# Designing a minibinder against a WXG100 family protein

The target was a WXG100 family type VII secretion target from Prevotellaceae.

Target sequence: MASDAGVKNIEQLALFGKNIKNLGQNMYQTMQAAQQRMNAVSEGWQDKQNDKFREQFDKSVQDIKKMSEMFTEYSNYITKITSKLMEYQSIR

Starting binder sequence: SDDKKEKIKKEMRKILELLDKLEKAVKKDEKEVEELLKKLKKKAKKGDDDAEEIIEMLEIILAQLKMLRAIFRYFYDKLKDEID

Co-folded model of the target and the binder:
Amino acid sequence: MASDAGVKNIEQLALFGKNIKNLGQNMYQTMQAAQQRMNAVSEGWQDKQNDKFREQFDKSVQDIKKMSEMFTEYSNYITKITSKLMEYQSIR
Amino acid sequence: SDDKKEKIKKEMRKILELLDKLEKAVKKDEKEVEELLKKLKKKAKKGDDDAEEIIEMLEIILAQLKMLRAIFRYFYDKLKDEID
């Protein structure tokens, strides 16, 4: 039989797919907000250590943008596979 | 000036709050994927081939979540050292 645990696992996976997409979007938006605040910090904190930190921070914002896009792709795949698995295990 | 230092310190604390929220959000999804992996690995052991493909993807996601948590912690710690 398609077990109740199997259906719950598929539903949990589908929920996780939605959650990871939301995390990706939230991460990028939040890091952009932090980046704007970093502009004020850089105005008052000017030395070579701050320049290095700012460079690393700005690069990480771009890396997180790419990861947000990847998380959306993961979410799309998870939605596709969980929909197919639900079709096999139950009558729509 | 003392006024400028306090304004910079205030902005640093706001950034720390954002980084802390991000680290916690990542940790939540990290725990969720670990739970899913545990369940799916039990099914793969019983010969469920569909579970293995999903396991591979979730392992990649888990590694990325751990890296993200480390990134947010790194920036949090570096910035907190400047305040303290």

Every structure described here, and the effect of every sequence change, was predicted by computer rather than measured.

## Around the target's Leu23 and Met27

Round 1 made two swaps in the starting binder, V26E+K78E. Val26, on helix 1, lay against the target's Leu23, and Lys78, on helix 2, against its Phe53. Predicted affinity was lower, so the starting design remained the reference, the best so far. Glu78 still met Phe53, but Glu26 only grazed Leu23. A carboxylate is a poor partner for leucine, although either swap could have been responsible.

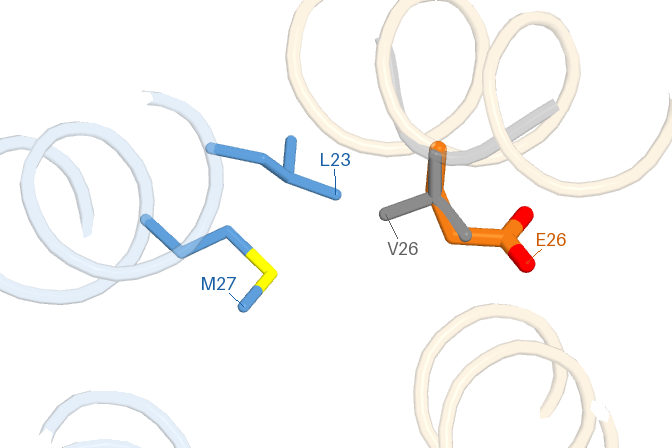
V26E beside the target's Leu23 and Met27, with the old side chain gray, the new one orange and target residues blue. Dashes in these pictures mark polar contacts in a single prediction; the description keeps to bonds found in a majority of the models.

Round 2 tried L68M on helix 2, where leucine touched the target's Met27, Met67 and Phe71. The result was a large predicted loss. Methionine kept those partners and added Ile64, but the binder's Val26, Gln64 and Tyr74 each gave up a packing contact. The longer, unbranched chain may have disturbed the fit of the surrounding helices.

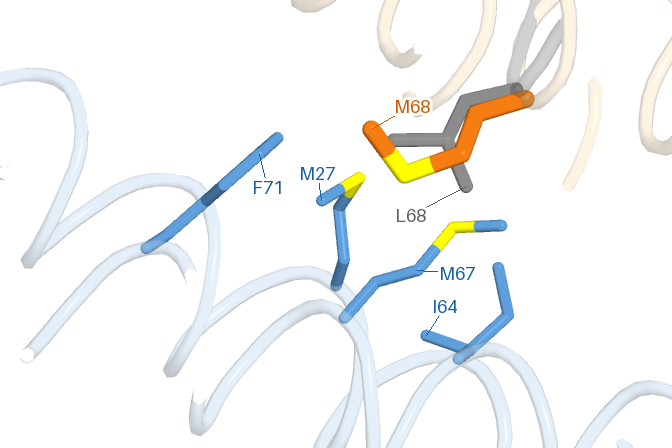
L68M among the target's Met27, Ile64, Met67 and Phe71.

In round 3, D29W replaced a helix 1 aspartate that rested on the target's Phe16 and Leu23. The variant was expected to be a much weaker binder. Tryptophan also reached Asn19 and Ile20, while the binder's Val26 lost Leu23 and its Ile61 lost Ile20. The bulky ring probably gained its contacts by displacing its neighbors.

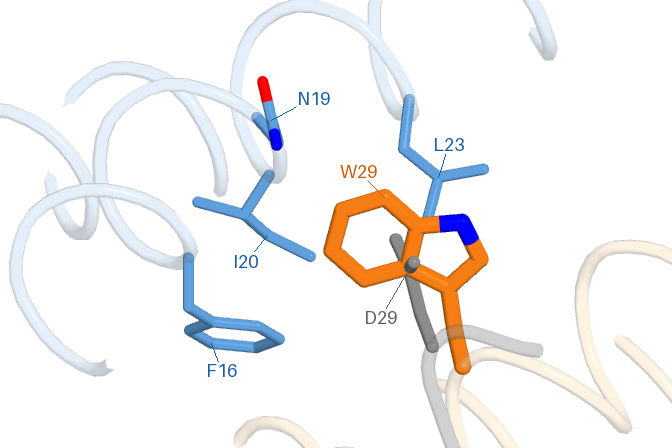
D29W with the target's Phe16, Asn19, Ile20 and Leu23.

Round 4 introduced L22R, at a helix 1 leucine nestled against the target's Met27, Thr30 and Met31. It came out far behind in the prediction. Arginine hydrogen-bonded to Thr30 and touched Asn26, but left Met31, and the binder's Val26 again lost Leu23. One hydrogen bond probably could not repay the cost of putting a charge in a largely nonpolar site.

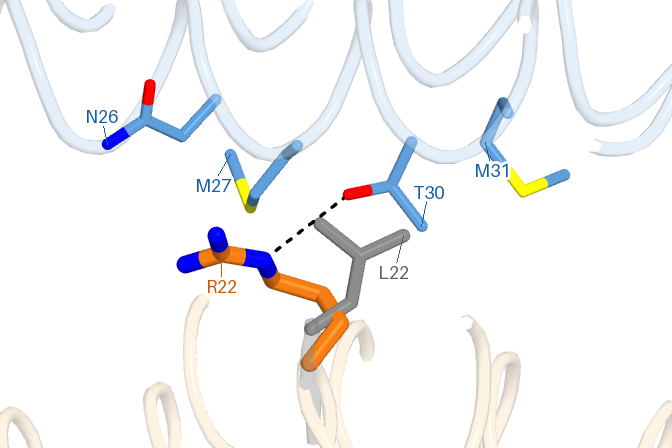
L22R with the target's Asn26, Met27, Thr30 and Met31.

## The ends and edges of the interface

Round 5 tested K39I, late in helix 1, where lysine formed a hydrogen bond with the target's Gln12. Predicted affinity was higher, and this design became the reference. Isoleucine gave up the bond and leaned on Asn9 instead. Hydrogen bonds at an interface edge compete with water, so a compact nonpolar contact may have been worth more than the flexible lysine's bond.

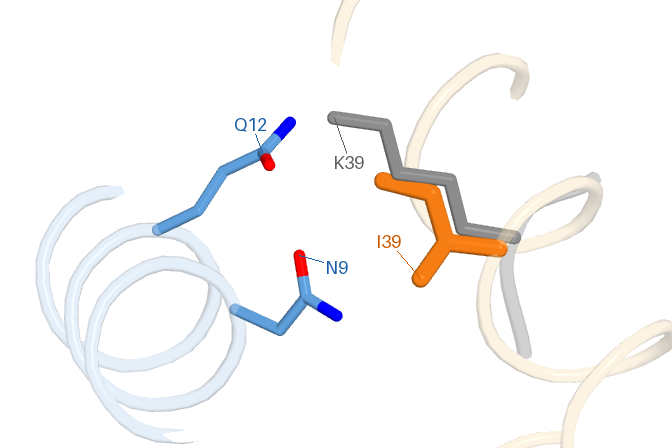
K39I near the target's Asn9 and Gln12.

Round 6 combined K78P+E82D at the end of helix 2, where Lys78 contacted the target's Phe53 and Glu82 its Trp45. The pair was predicted to be neutral and was not kept. The binder, however, adopted a different pose, with Pro78 brushing the target's Asn9 and Asp82 its Gly6. Since proline disrupts helices and the pose changed, the tie said little about what the original site would tolerate.

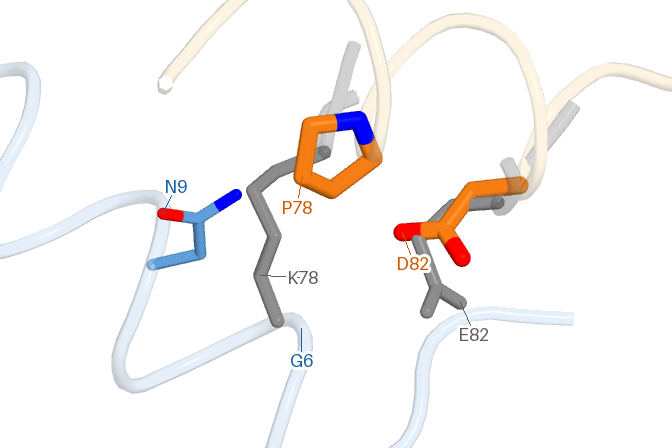
K78P+E82D near the target's Gly6 and Asn9, with the old binder laid onto the new pose.

In round 7, L36F enlarged a helix 1 residue that touched the target's Gln12, Leu13 and Phe16. This brought a predicted loss. Phenylalanine kept all these partners, but the binder's Glu32 lost its hydrogen bond to Asn19, Ile39 left Asn9, and Leu58 left Phe16. The rigid ring seemed to crowd a site that leucine already filled.

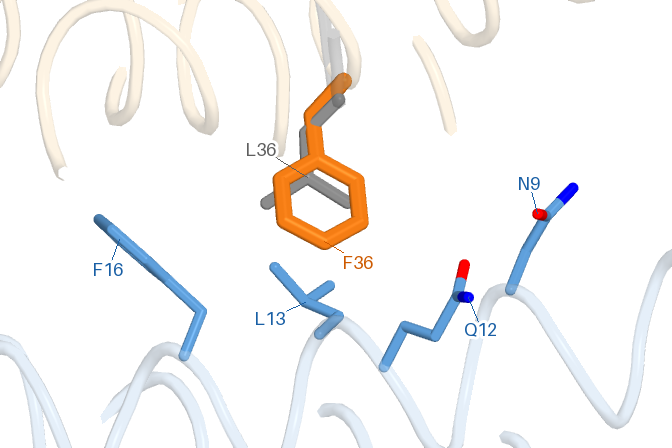
L36F with the target's Asn9, Gln12, Leu13 and Phe16.

Round 8 paired D50H+Q64L on helix 2. Asp50 only skimmed the target's Leu85, whereas Gln64 touched its Met67, Phe71 and Tyr74 and hydrogen-bonded to that tyrosine. Predicted affinity was essentially unchanged, and the reference stood. His50 made no lasting contact, Leu64 retained only Phe71, and the binder's Ile60 picked up the target's Tyr74. Nonpolar packing may have offset the lost bond.

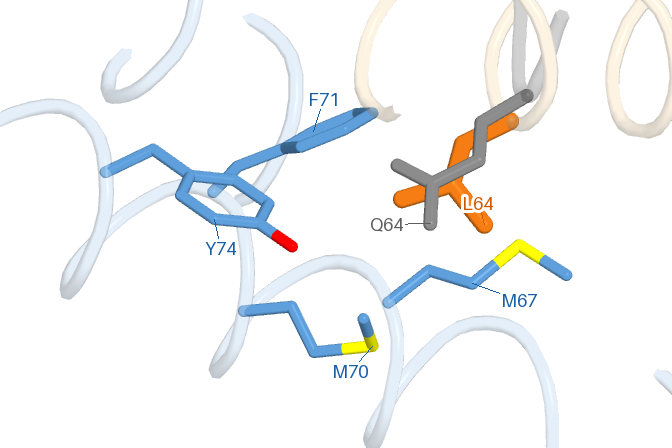
Q64L with the target's Met67, Met70, Phe71 and Tyr74.

Round 9 made M12F, early in helix 1, where methionine sat against the target's Val41 and Trp45. The design came out about level in the prediction and was not adopted. Phenylalanine touched the same residues, suggesting that this patch had room for either hydrophobic side chain.

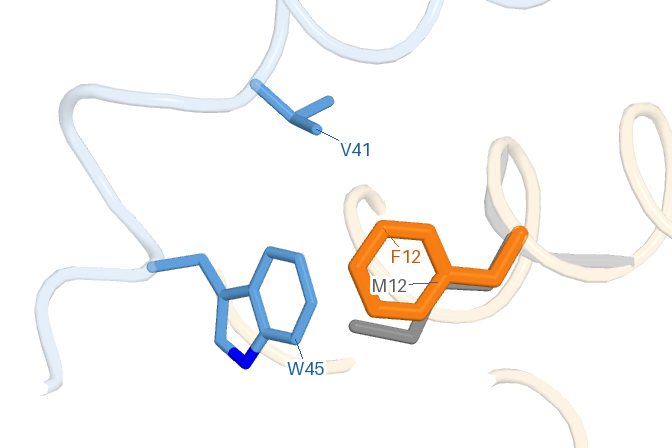
M12F beside the target's Val41 and Trp45.

Round 10 tried I71N, at a helix 2 isoleucine in marginal contact with the target's Ser60. The swap was predicted to be deleterious. Asparagine had no persistent partner on the target, and the contacts offered little explanation. Its low helix propensity or its polarity may have unsettled the binder itself.

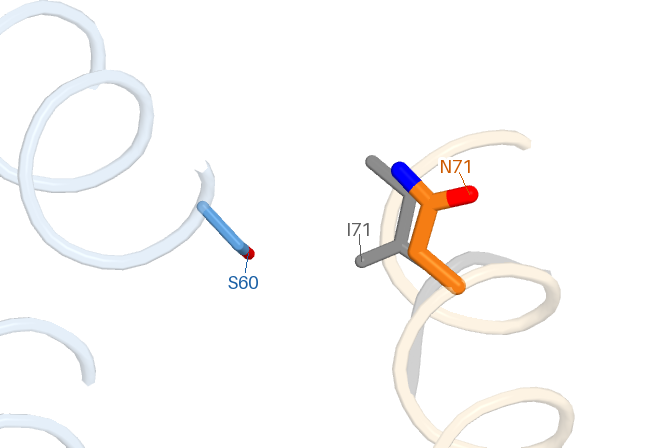
I71N near the target's Ser60.

## The central hydrophobic surface and its flanks

In round 11, A25I enlarged a helix 1 alanine that just reached the target's Leu23. Predicted affinity was much lower. Isoleucine made no closer contact with Leu23, the binder's Val26 lost its hold there, and its Gln64 no longer packed against the target's Met67 or Tyr74. A bulky, β-branched residue may have shifted the helix out of place.

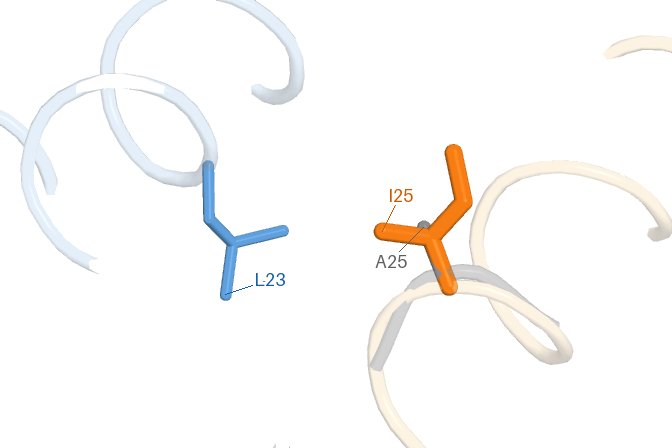
A25I beside the target's Leu23.

Round 12 combined E32R+L65N. On helix 1, Glu32 touched the target's Phe16 and hydrogen-bonded to Asn19; on helix 2, Leu65 lay against Ile20 and Phe71. The variant was expected to be a weaker binder. Its pose changed, with Arg32 meeting the target's Lys59 and Ser60 and forming a salt bridge with Asp63, while Asn65 only grazed Met27 and Met67. Either the charge reversal or the loss of a hydrophobic anchor could have undermined the original pose.

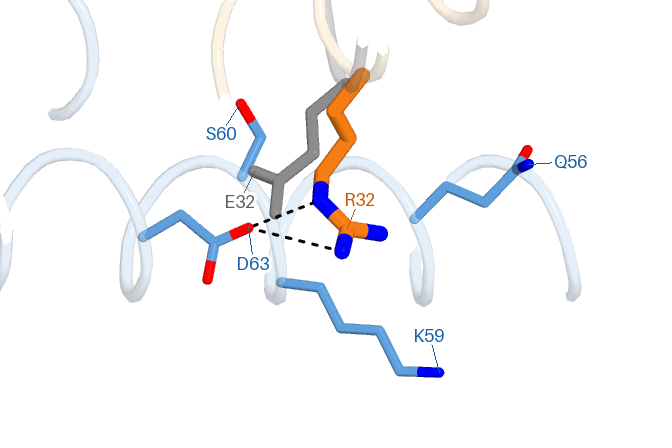
E32R with the target's Gln56, Lys59, Ser60 and Asp63, the old binder laid onto the new pose.

Round 13 made E53W+L68V on helix 2. In the reference, Glu53 lightly touched the target's Tyr77, and Leu68 contacted its Met27, Met67 and Phe71. The pair came out behind in the prediction. Trp53 found no stable partner, and Val68 exchanged Phe71 for Ile64. Together with L68M, this suggested that leucine's particular shape suited position 68, though the tryptophan may have shared the blame.

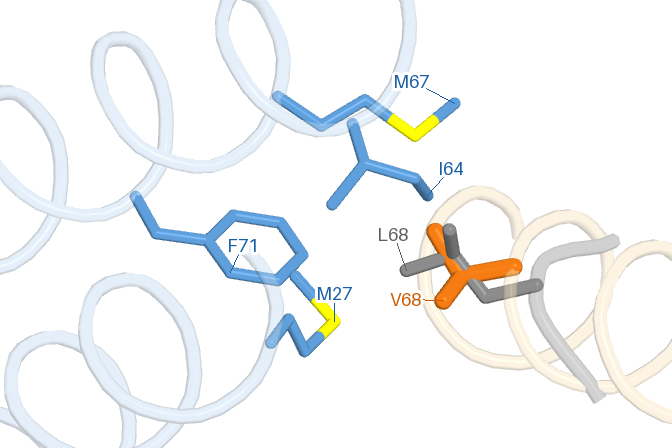
L68V among the target's Met27, Ile64, Met67 and Phe71.

Round 14 tested V26L alone, at the valine resting on the target's Leu23. A large predicted loss followed. Leucine made only glancing contact with Leu23 and Met27, and the binder's Leu65 lost the target's Ile20. Hydrophobicity was evidently not enough: like glutamate in round 1, leucine may have been too long to sit where valine did.

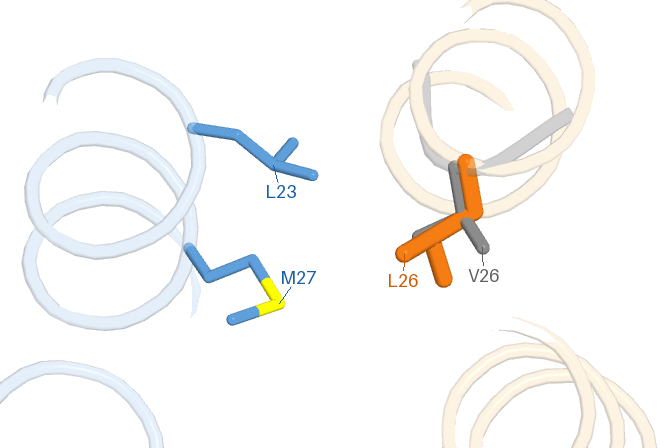
V26L beside the target's Leu23 and Met27.

Round 15 introduced I54M+E82M on helix 2, where Ile54 touched the target's Leu13 and Ile81, and Glu82 its Trp45. The pair gave a predicted gain and joined K39I in the new reference. Met54 kept both partners and extended to Tyr77 and Ile78. Met82 settled on Phe53, and the binder's Ile8 gained Trp45. Flexible nonpolar chains plausibly filled out both hydrophobic patches, but neither swap was tested alone.

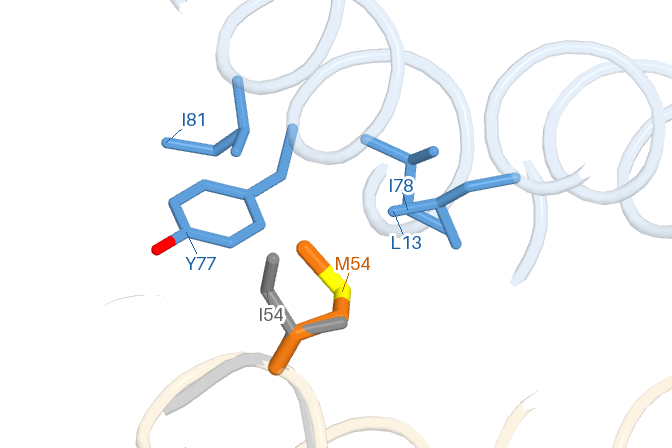
I54M with the target's Leu13, Tyr77, Ile78 and Ile81.

Round 16 paired E32S+F72V. Glu32 contacted the target's Phe16 and Asn19, while Phe72, on helix 2, spanned its Met27, Met31 and Ile64. The pair was predicted to be strongly deleterious and was discarded. Ser32 kept Phe16 but lost the hydrogen bond to Asn19, Val72 had no consistent contact, and the binder's Leu68 lost Phe71. Removing the ring probably left a cavity, although its effect could not be separated from that of the lost bond.

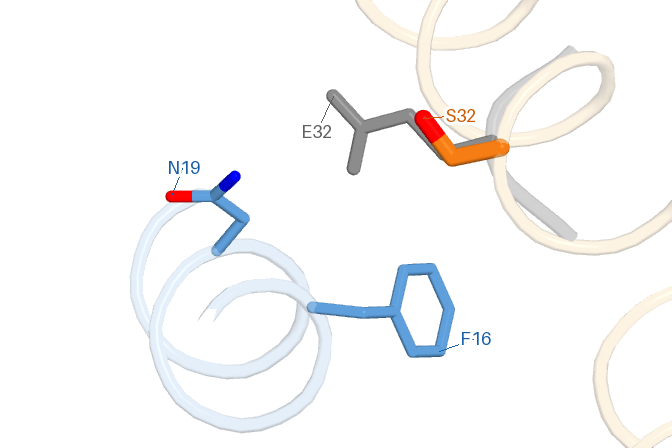
E32S beside the target's Phe16 and Asn19.

## The complex as a whole

The best design was that of round 15, carrying K39I+I54M+E82M. Its interface was modelled with confidence, and its predicted affinity was higher than that of the starting binder.

Final binder sequence: SDDKKEKIKKEMRKILELLDKLEKAVKKDEKEVEELLKILKKKAKKGDDDAEEMIEMLEIILAQLKMLRAIFRYFYDKLKDMID

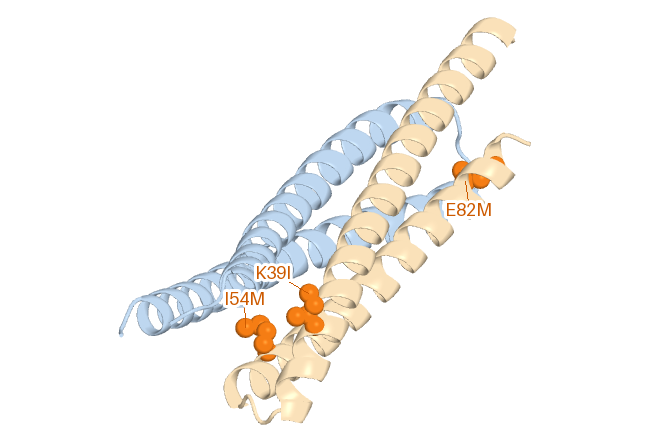
The whole final complex, with the target pale blue, the binder pale orange and side chains that differ from the start as orange spheres.

## What this target wants from a binder

The predictions favored two helices covering a long hydrophobic surface with closely fitted side chains. At the center, they favored leucine at binder positions 22 and 68 and probably phenylalanine at 72, all around the target's Met27. Beside the target's Leu23, they preferred the compact Ala25, Val26 and Asp29, and near its Phe16, leucine at 36. The binder's Ile15, Leu18, Ile61 and Phe75 also carried the modelled interface but were never varied.

The predicted gains came from nonpolar residues toward the ends: isoleucine at binder position 39, and methionines at 54 and 82 as a pair. Position 12 accepted methionine or phenylalanine. The binder's Glu32, bonded to the target's Asn19, and its Leu65 seemed worth keeping, though each was changed only in combination.

The predictions argued against extra bulk near the target's Phe16 and Leu23, against charged or polar replacements for the hydrophobic residues at binder positions 22 and 71, and probably against shrinking the central anchors. A side chain that touched more of the target was often disfavored when its neighbors lost their own contacts.